# Recognising a STAS domain protein with a helical minibinder

The site on this STAS domain protein from Mycobacteriaceae poses a mixed chemical problem. Its largely helical surface sets nonpolar side chains among hydroxyl groups, a glutamate and several arginines. A partner must cover the greasy parts while compensating the polar groups for any water it displaces. Here an 82-residue minibinder is edited against that surface. All structures and outcomes described are computed predictions, and none has been measured.

Target sequence: MASRRRYEHAVRLTCHWPTASVAVISAHGAIDASNAGRMTDHAVAHVSRCRALVLDLRDLNFFGTEGFSALHRVSVSCARIGTRWAVVPGAAVTRVLRVCGPQCSLPTAHTVEAASATFADLPVRPPH

Starting binder: NDDQEFKLRVKKYIYRQIKIRVKELGGEQDIAGLNSAYNATMALAESGGLTLERKDELINSLFSILNRMIAVIDVLEAEAAQ

A model of the two together, with the target as the first chain:
Amino acid sequence: MASRRRYEHAVRLTCHWPTASVAVISAHGAIDASNAGRMTDHAVAHVSRCRALVLDLRDLNFFGTEGFSALHRVSVSCARIGTRWAVVPGAAVTRVLRVCGPQCSLPTAHTVEAASATFADLPVRPPH
Amino acid sequence: NDDQEFKLRVKKYIYRQIKIRVKELGGEQDIAGLNSAYNATMALAESGGLTLERKDELINSLFSILNRMIAVIDVLEAEAAQ
């Protein structure tokens, strides 16, 4: 019996931890109205568990204004908790940031390696 | 609700940036129809008395309009680069 894909909507979200303190969330495919909230929820779920969060968006083939709104939601969550973060934009994300970007306070890096390097010395988040 | 109000604030920010860029490119006429649709839809979204579902529909419509405006900017920028 074949199971039917329930509308992942061509976005895949994965996470890896280059260090104990830094989470890297990677998104592949497209971010639109149907899944921007899922990206936000996935990212926000990691905010309290790391000292720094990298959103690797280089491999998106589409990024709409819904995704831009989602990034601001992540920004608010990171600021509230005290977690540092950066976005690694690809072509699709850069297109939107070019329009919105000069007054946008979203932190960016050119590569995941560059973002990870700026966070390399962060201590593991202390327990309660 | 607070999530919907946050989304509306971000859309107003995006819209403002779009309008600035369109003006720099001389494209005010190119987005006139989309501009009218945005203003009408935003007015409805802020009118009060909406169910949560109806307000979400309007919020999603605003995102669609903004995406189309950015597509117009792409065209105008390609033309200006020639």
């Amino acid at each position: 019996m074949a199971s039917r894909r329930r509308y992942e909507h061509a976005v895949r979200l994965t996470c890896h931890w280059p260090t104990a303190s830094v989470a890297v969330i990677s998104a592949h495919g497209a971010i639109d109205a149907s899944n921007a909230g899922r990206m936000t929820d996935h990212a926000v779920a990691h905010v309290s568990r790391c000292r720094a969060l990298v959103l690797d968006l280089r491999d998106l083939n589409f990024f709409g204004t819904e995704g831009f709104s989602a990034l601001h939601r992540v920004s608010v969550s990171c600021a509230r908790i005290g977690t540092r973060w950066a976005v690694v934009p690809g072509a699709a994300v850069t297109r939107v940031l070019r329009v919105c970007g000069p007054q946008c306070s979203l932190p960016t890096a050119h590569t995941v390696e560059a973002a990870s390097a700026t966070f390399a010395d962060l201590p593991v988040r202390p327990p309660h | 609700n607070d999530d919907q109000e946050f989304k509306l604030r971000v859309k107003k920010y995006i819209y403002r940036q779009i309008k600035i860029r369109v003006k720099e490119l001389g494209g005010e006429q190119d987005i006139a129809g989309l501009n009218s649709a945005y203003n009408a839809t935003m007015a409805l979204a802020e009118s009060g008395g909406l169910t949560l579902e109806r307000k979400d529909e309007l919020i999603n419509s605003l995102f669609s309009i903004l995406n189309r405006m950015i597509a117009v900017i792409d065209v105008l920028e390609a033309e200006a680069a020639q």

The binder meets the target with helices 1 and 3. Each round makes one or two swaps in the best design so far and is judged against that design.

## Round 1: V10A

Binder V10, in helix 1, rests against target F68 and S69. The swap to alanine removes two methyl groups.

Against the starting design, V10A is predicted to be far worse. The variant has no reliably modelled position on the target, so its contacts cannot be read. Valine plausibly fills a space that alanine leaves empty, and it stays.

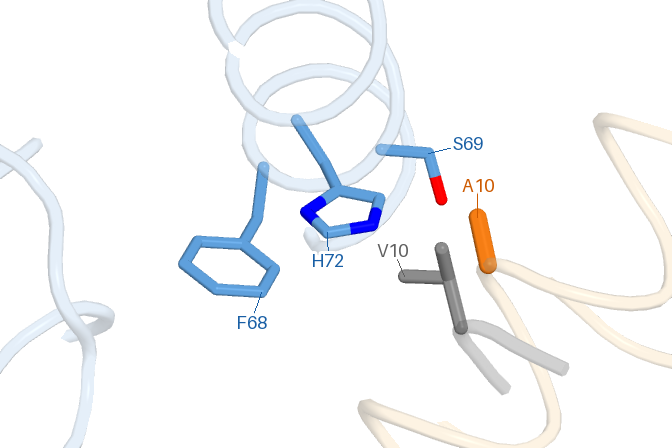
V10A beside target F68, S69 and H72, with the old side chain gray, the new one orange and target residues blue. Only one of the repeated predictions is pictured each time, with dashes for its possible hydrogen bonds; some don't hold up in repeat predictions, and the text doesn't count them.

## Round 2: Q17M

Further along helix 1, binder Q17 lies against target V99 and C100. Methionine replaces its amide with a nonpolar thioether.

The variant's predicted grip on the target loosens. M17 touches C100 but no longer V99, suggesting that added greasiness does not by itself make up for a changed fit. The swap is set aside.

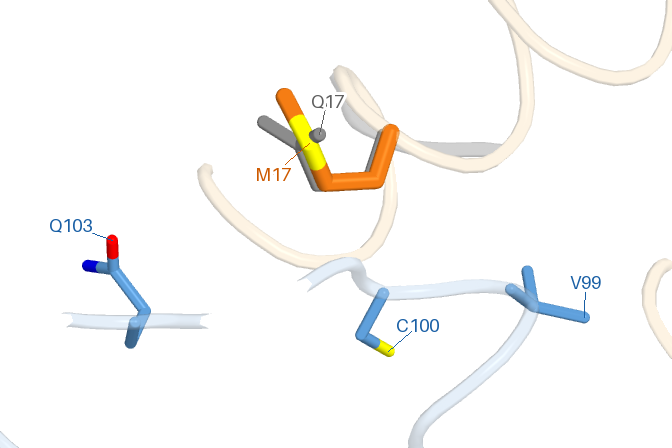
Q17M with target V99, C100 and Q103.

## Round 3: D74N

Binder D74, in helix 3, lies against target R95 and forms salt bridges with both R95 and R98. Asparagine has nearly the same shape but no charge.

D74N is predicted to impair binding. N74 still touches R95, but both salt bridges disappear. With shape so little altered, the missing charge is the likely cause, and D74 is retained.

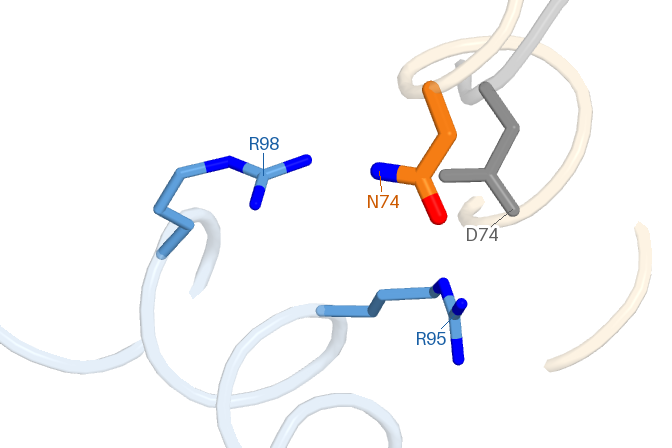
D74N with target R95 and R98.

## Round 4: F6L

The ring of binder F6, in helix 1, spans target H72, R73 and V76. Leucine is also hydrophobic, but smaller and branched.

F6L: a far worse binder, by prediction. Of the three partners, L6 reaches only R73, although binder Y13 gains a contact with target Q103. The broad ring seems to cover a surface that leucine cannot, so F6 stays.

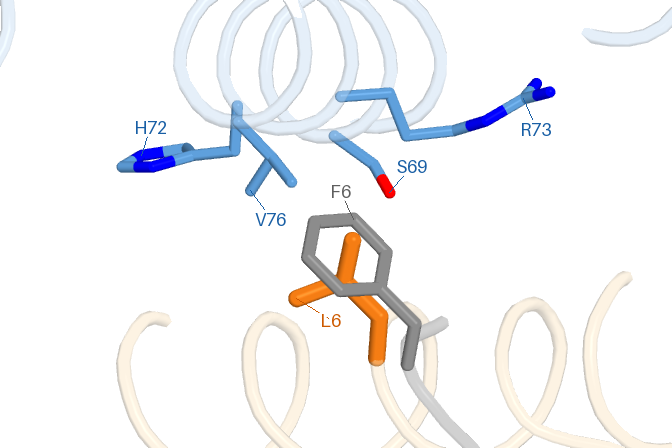
F6L with target S69, H72, R73 and V76.

## Round 5: V10M and Q17I

Two helix 1 swaps come together. Binder V10, against target F68 and S69, becomes the longer methionine, while Q17, against target V99 and C100, becomes the branched isoleucine.

The variant is modelled as a severely compromised binder, with no dependable placement on the target. Methionine may crowd a space suited to valine, or isoleucine may fit poorly, but their effects cannot be separated. Both are dropped.

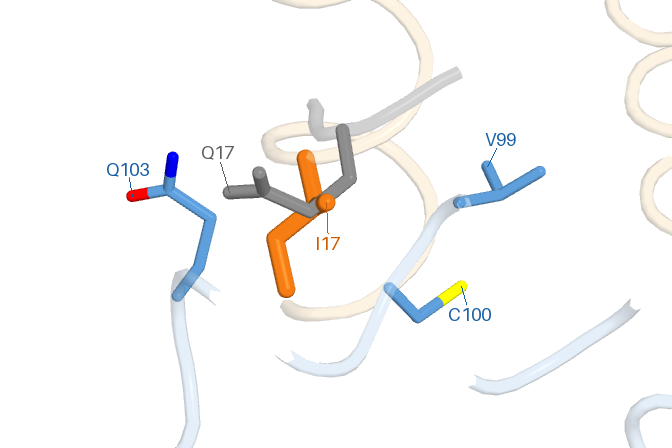
Q17I with target V99, C100 and Q103.

## Round 6: D3H

Near the start of helix 1, binder D3 forms a salt bridge with target R73. Histidine puts a mostly neutral ring in place of the carboxylate.

The variant's predicted engagement with the target fades sharply. H3 leans on R73 without forming a salt bridge, which suggests that simple contact is a poor substitute for charge pairing here. D3 remains.

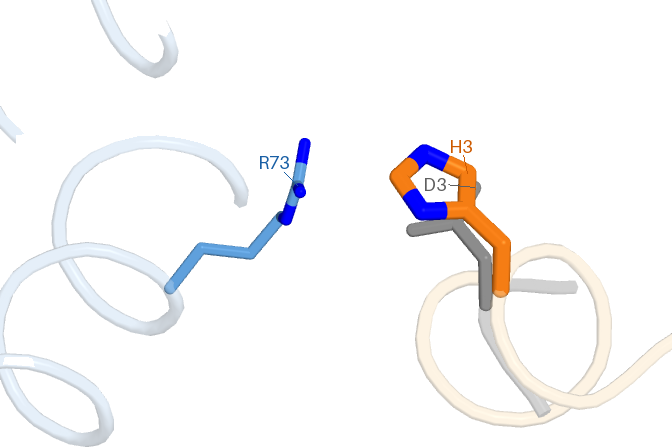
D3H with target R73.

## Round 7: Q17S and E77K

Binder Q17, touching target V99 and C100, shrinks to serine. In helix 3, E77, which pairs with target R98, becomes a positively charged lysine.

Compared with the best design so far, the computed result is far worse. No trustworthy bound arrangement emerges. Lysine may repel R98 and serine may fall short of its neighbours, but neither can be blamed individually, and neither is kept.

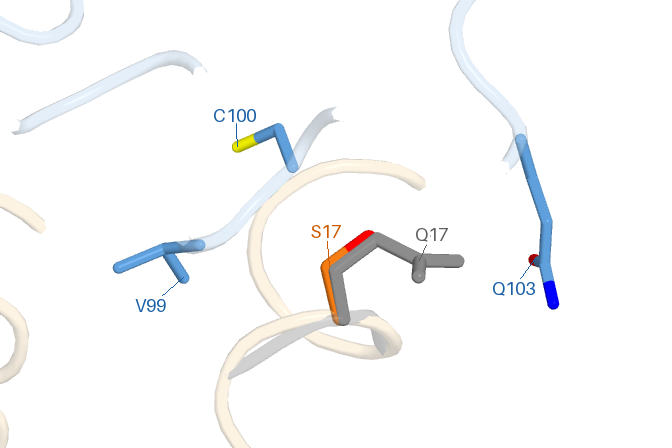
Q17S, with the variant laid onto the earlier design's pose, beside target V99, C100 and Q103.

## Round 8: Q17M and A71D

Methionine again replaces binder Q17, next to target V99 and C100. Alongside it, A71 in helix 3, which only grazes target R95, becomes aspartate.

The predicted grip tightens. D71 forms a salt bridge with R95, M17 contacts target C100 and Q103, and binder Y13 also reaches Q103. Because Q17M alone fares worse in the same starting design, the gain points to A71D, probably through its new charge pair. Whether methionine helps once D71 is present is untested. Both swaps are carried forward in the new best design so far.

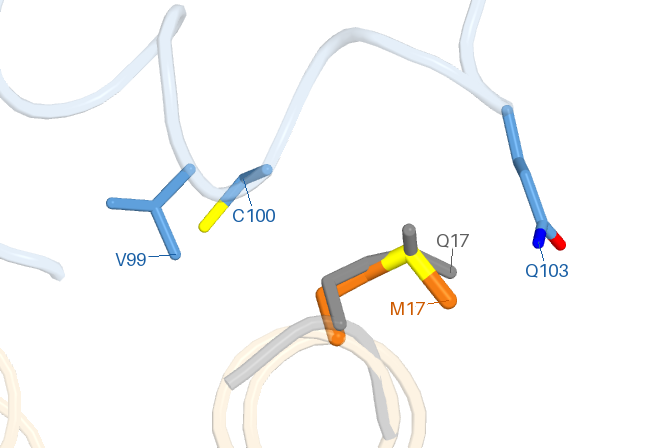
Q17M with target V99, C100 and Q103.

## Round 9: D2E

Binder D2, in helix 1, makes no lasting contact with the target. Glutamate keeps its charge and adds one methylene group.

D2E is expected to make little or no difference to binding. E2 also stays clear of the target, which probably explains the tolerance. Binder E77 gains some packing against target R98 without evident benefit, and the swap is not adopted.

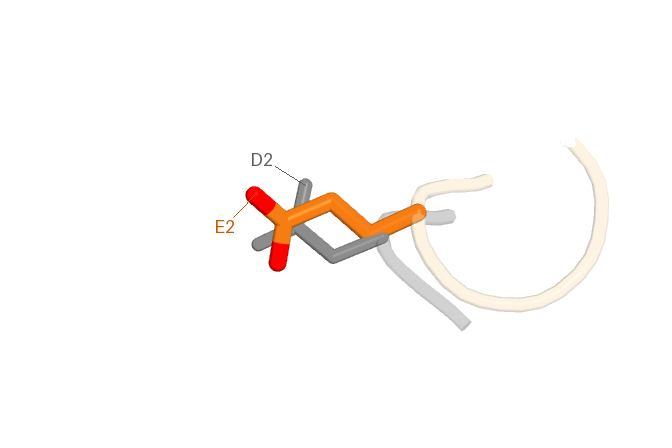
D2E, with no target residue close enough to draw.

## Round 10: Y15L and N35K

Binder Y15 in helix 1 becomes leucine, and N35 in helix 2 becomes lysine. Neither original residue consistently touches the target.

Y15L with N35K: no appreciable change in predicted binding. The new side chains also lie off the interface. Binder R21 comes near the like-charged target R98, with no apparent net cost. Both positions may be permissive, although opposing effects could cancel. Neither swap is kept.

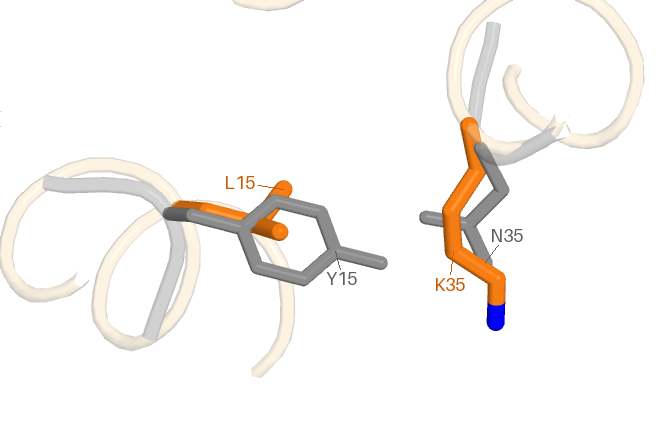
Y15L and N35K, with no target residue near enough to show.

## Round 11: F6Y

Binder F6 covers target H72, R73 and V76. Tyrosine preserves the ring and adds a hydroxyl at its tip.

The variant is predicted to behave as a compromised binder. Y6 hydrogen-bonds to H72 and still lies against H72 and R73, but loses V76. The new bond seemingly fails to repay the lost nonpolar contact and the cost of taking a hydroxyl out of water. Leucine also loses V76, which supports a role for that contact. F6 stays.

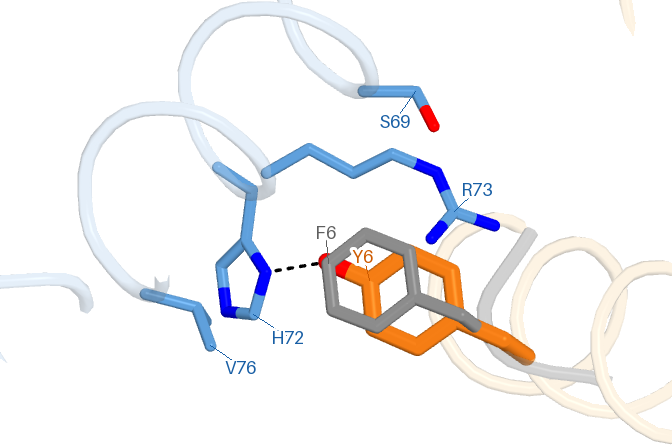
F6Y with target S69, H72, R73 and V76.

## Round 12: M17V

Binder M17 sits against target C100 and Q103. Valine is shorter and branches close to the backbone.

Modelled engagement with the target fades. V17 keeps both partners, and binder Y13 gains a hydrogen bond to the Q103 backbone, but binder V10 loses contact with target F68. Valine may shift how helix 1 sits, or suit a helix less well than methionine does. M17 is retained.

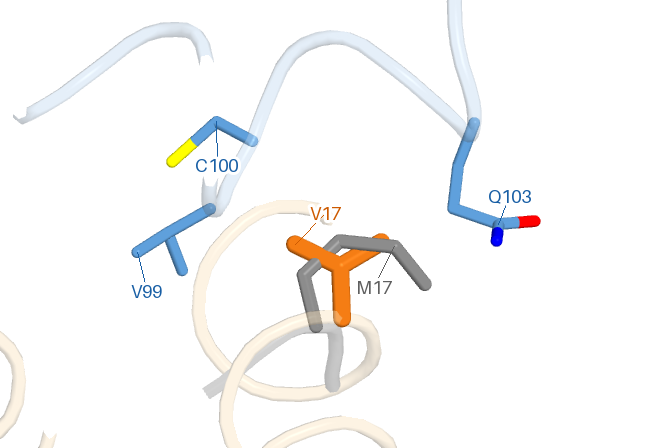
M17V with target V99, C100 and Q103.

## Round 13: D74Y and E77D

In helix 3, binder D74, bridging target R95 and R98, becomes tyrosine. E77, paired with R98, shortens to aspartate.

Together the swaps are predicted to impair binding greatly. Y74 touches R95 but forms neither salt bridge, while D77 keeps its bridge to R98. Binder I70 gains contacts with target R95 and V99, and binder L66 loses target T65. Lost charge at position 74 would agree with the D74N result, though tyrosine's bulk or the shorter D77 may contribute. Both swaps are discarded.

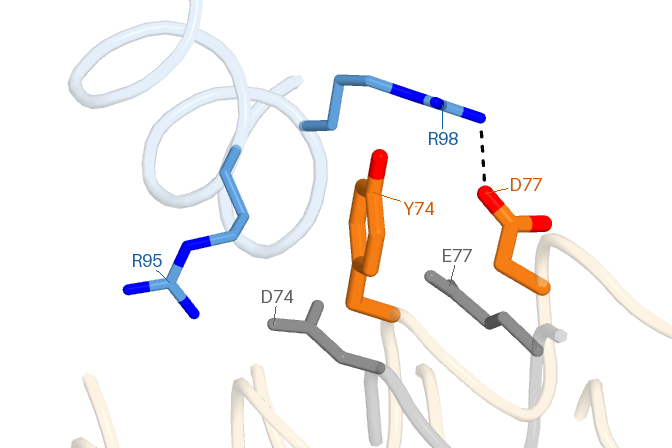
D74Y and E77D with target R95 and R98.

## Round 14: L66I

Binder L66, in helix 3, rests on target T65. Isoleucine has the same atoms, with the branch moved nearer the backbone.

L66I: a much poorer binder in the prediction. I66 still touches T65, but the hydrogen bond from the backbone of binder F63 to T65 is lost. New contacts from binder D3, I70 and E77 to target R73, V99 and R98, respectively, do not compensate. The relocated branch may disturb the close fit around T65, and leucine stays.

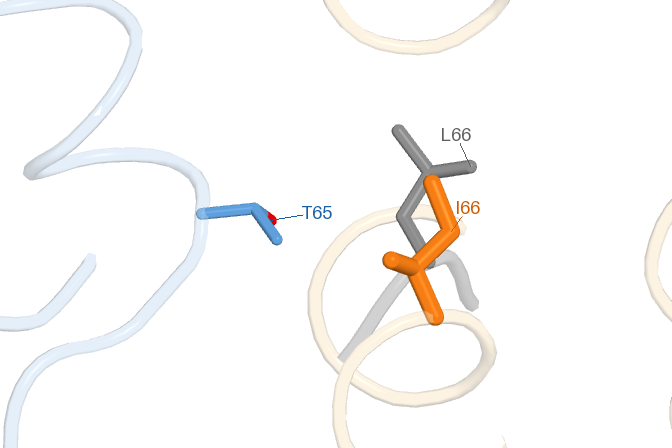
L66I with target T65.

## Round 15: K11I

Binder K11, in helix 1, has no persistent contact with the target. The swap exchanges a flexible, charged side chain for a compact, nonpolar one.

The variant is modelled as a greatly improved binder. I11 has no persistent target contact either, so the contacts do not explain the gain. Better packing within the binder, or less positive charge near an arginine-rich site, is possible but unproven. K11I joins the best design so far.

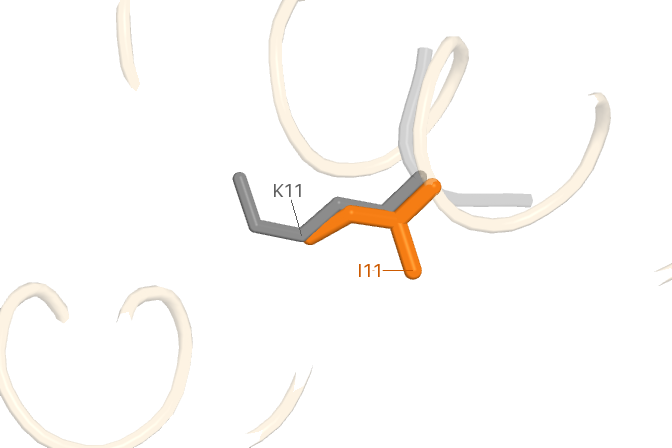
K11I, with no target residue close enough to draw.

## Round 16: N35D

Binder N35, in helix 2, lies off the interface. Aspartate adds a negative charge with little change in shape.

Predicted engagement remains about steady. D35 finds no regular partner on the target, suggesting that extra negative charge is not useful just anywhere on the binder. The swap is not adopted.

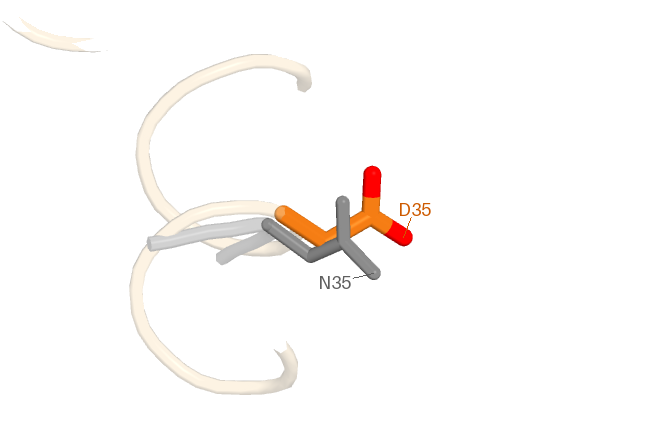
N35D, with no target residue near enough to show.

## The final design: K11I, Q17M and A71D

The best design overall carries these three swaps. It is predicted to bind far better than the start, with a confidently modelled interface.

Final binder: NDDQEFKLRVIKYIYRMIKIRVKELGGEQDIAGLNSAYNATMALAESGGLTLERKDELINSLFSILNRMIDVIDVLEAEAAQ

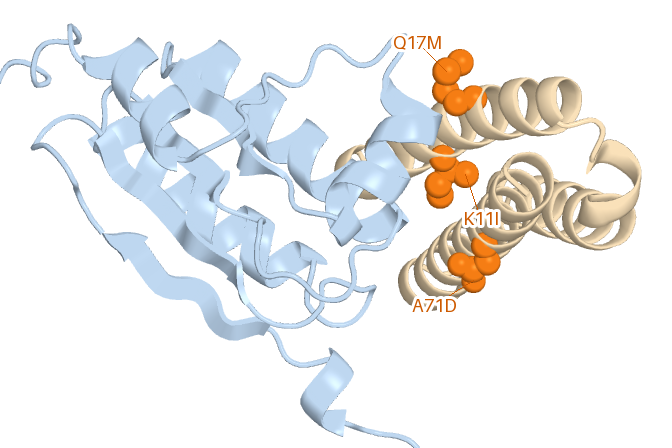
The final complex, with the target pale blue, the binder pale orange and the side chains changed by K11I, Q17M and A71D as orange spheres.

## What this target wants from a binder

The predictions favor a closely fitted, mostly nonpolar face on helix 1. Phenylalanine at binder position 6 covers target H72, R73 and V76, and valine at 10 fits against F68 and S69. Binder Y13 and I14, never varied, extend this face, with Y13 hydrogen-bonding to the backbone of target C100 and C104. At position 17, methionine is preferred to valine, though it is no improvement on glutamine by itself.

On helix 3, binder F63, L66 and N67 surround target T65 with packing and hydrogen bonds. Only L66 is varied, and leucine is strongly favored over isoleucine.

The predictions also favor carboxylates placed within reach of the target's arginines: binder D3 for R73, D71 and D74 for R95, and D74 and E77 for R98. Away from direct contact, isoleucine is much preferred to lysine at position 11, while the swaps tried at 2, 15 and 35 change little.

The changes to avoid, by these predictions, are removing the paired negative charges, shrinking V10 or F6, adding a hydroxyl to F6, and moving the branch of L66.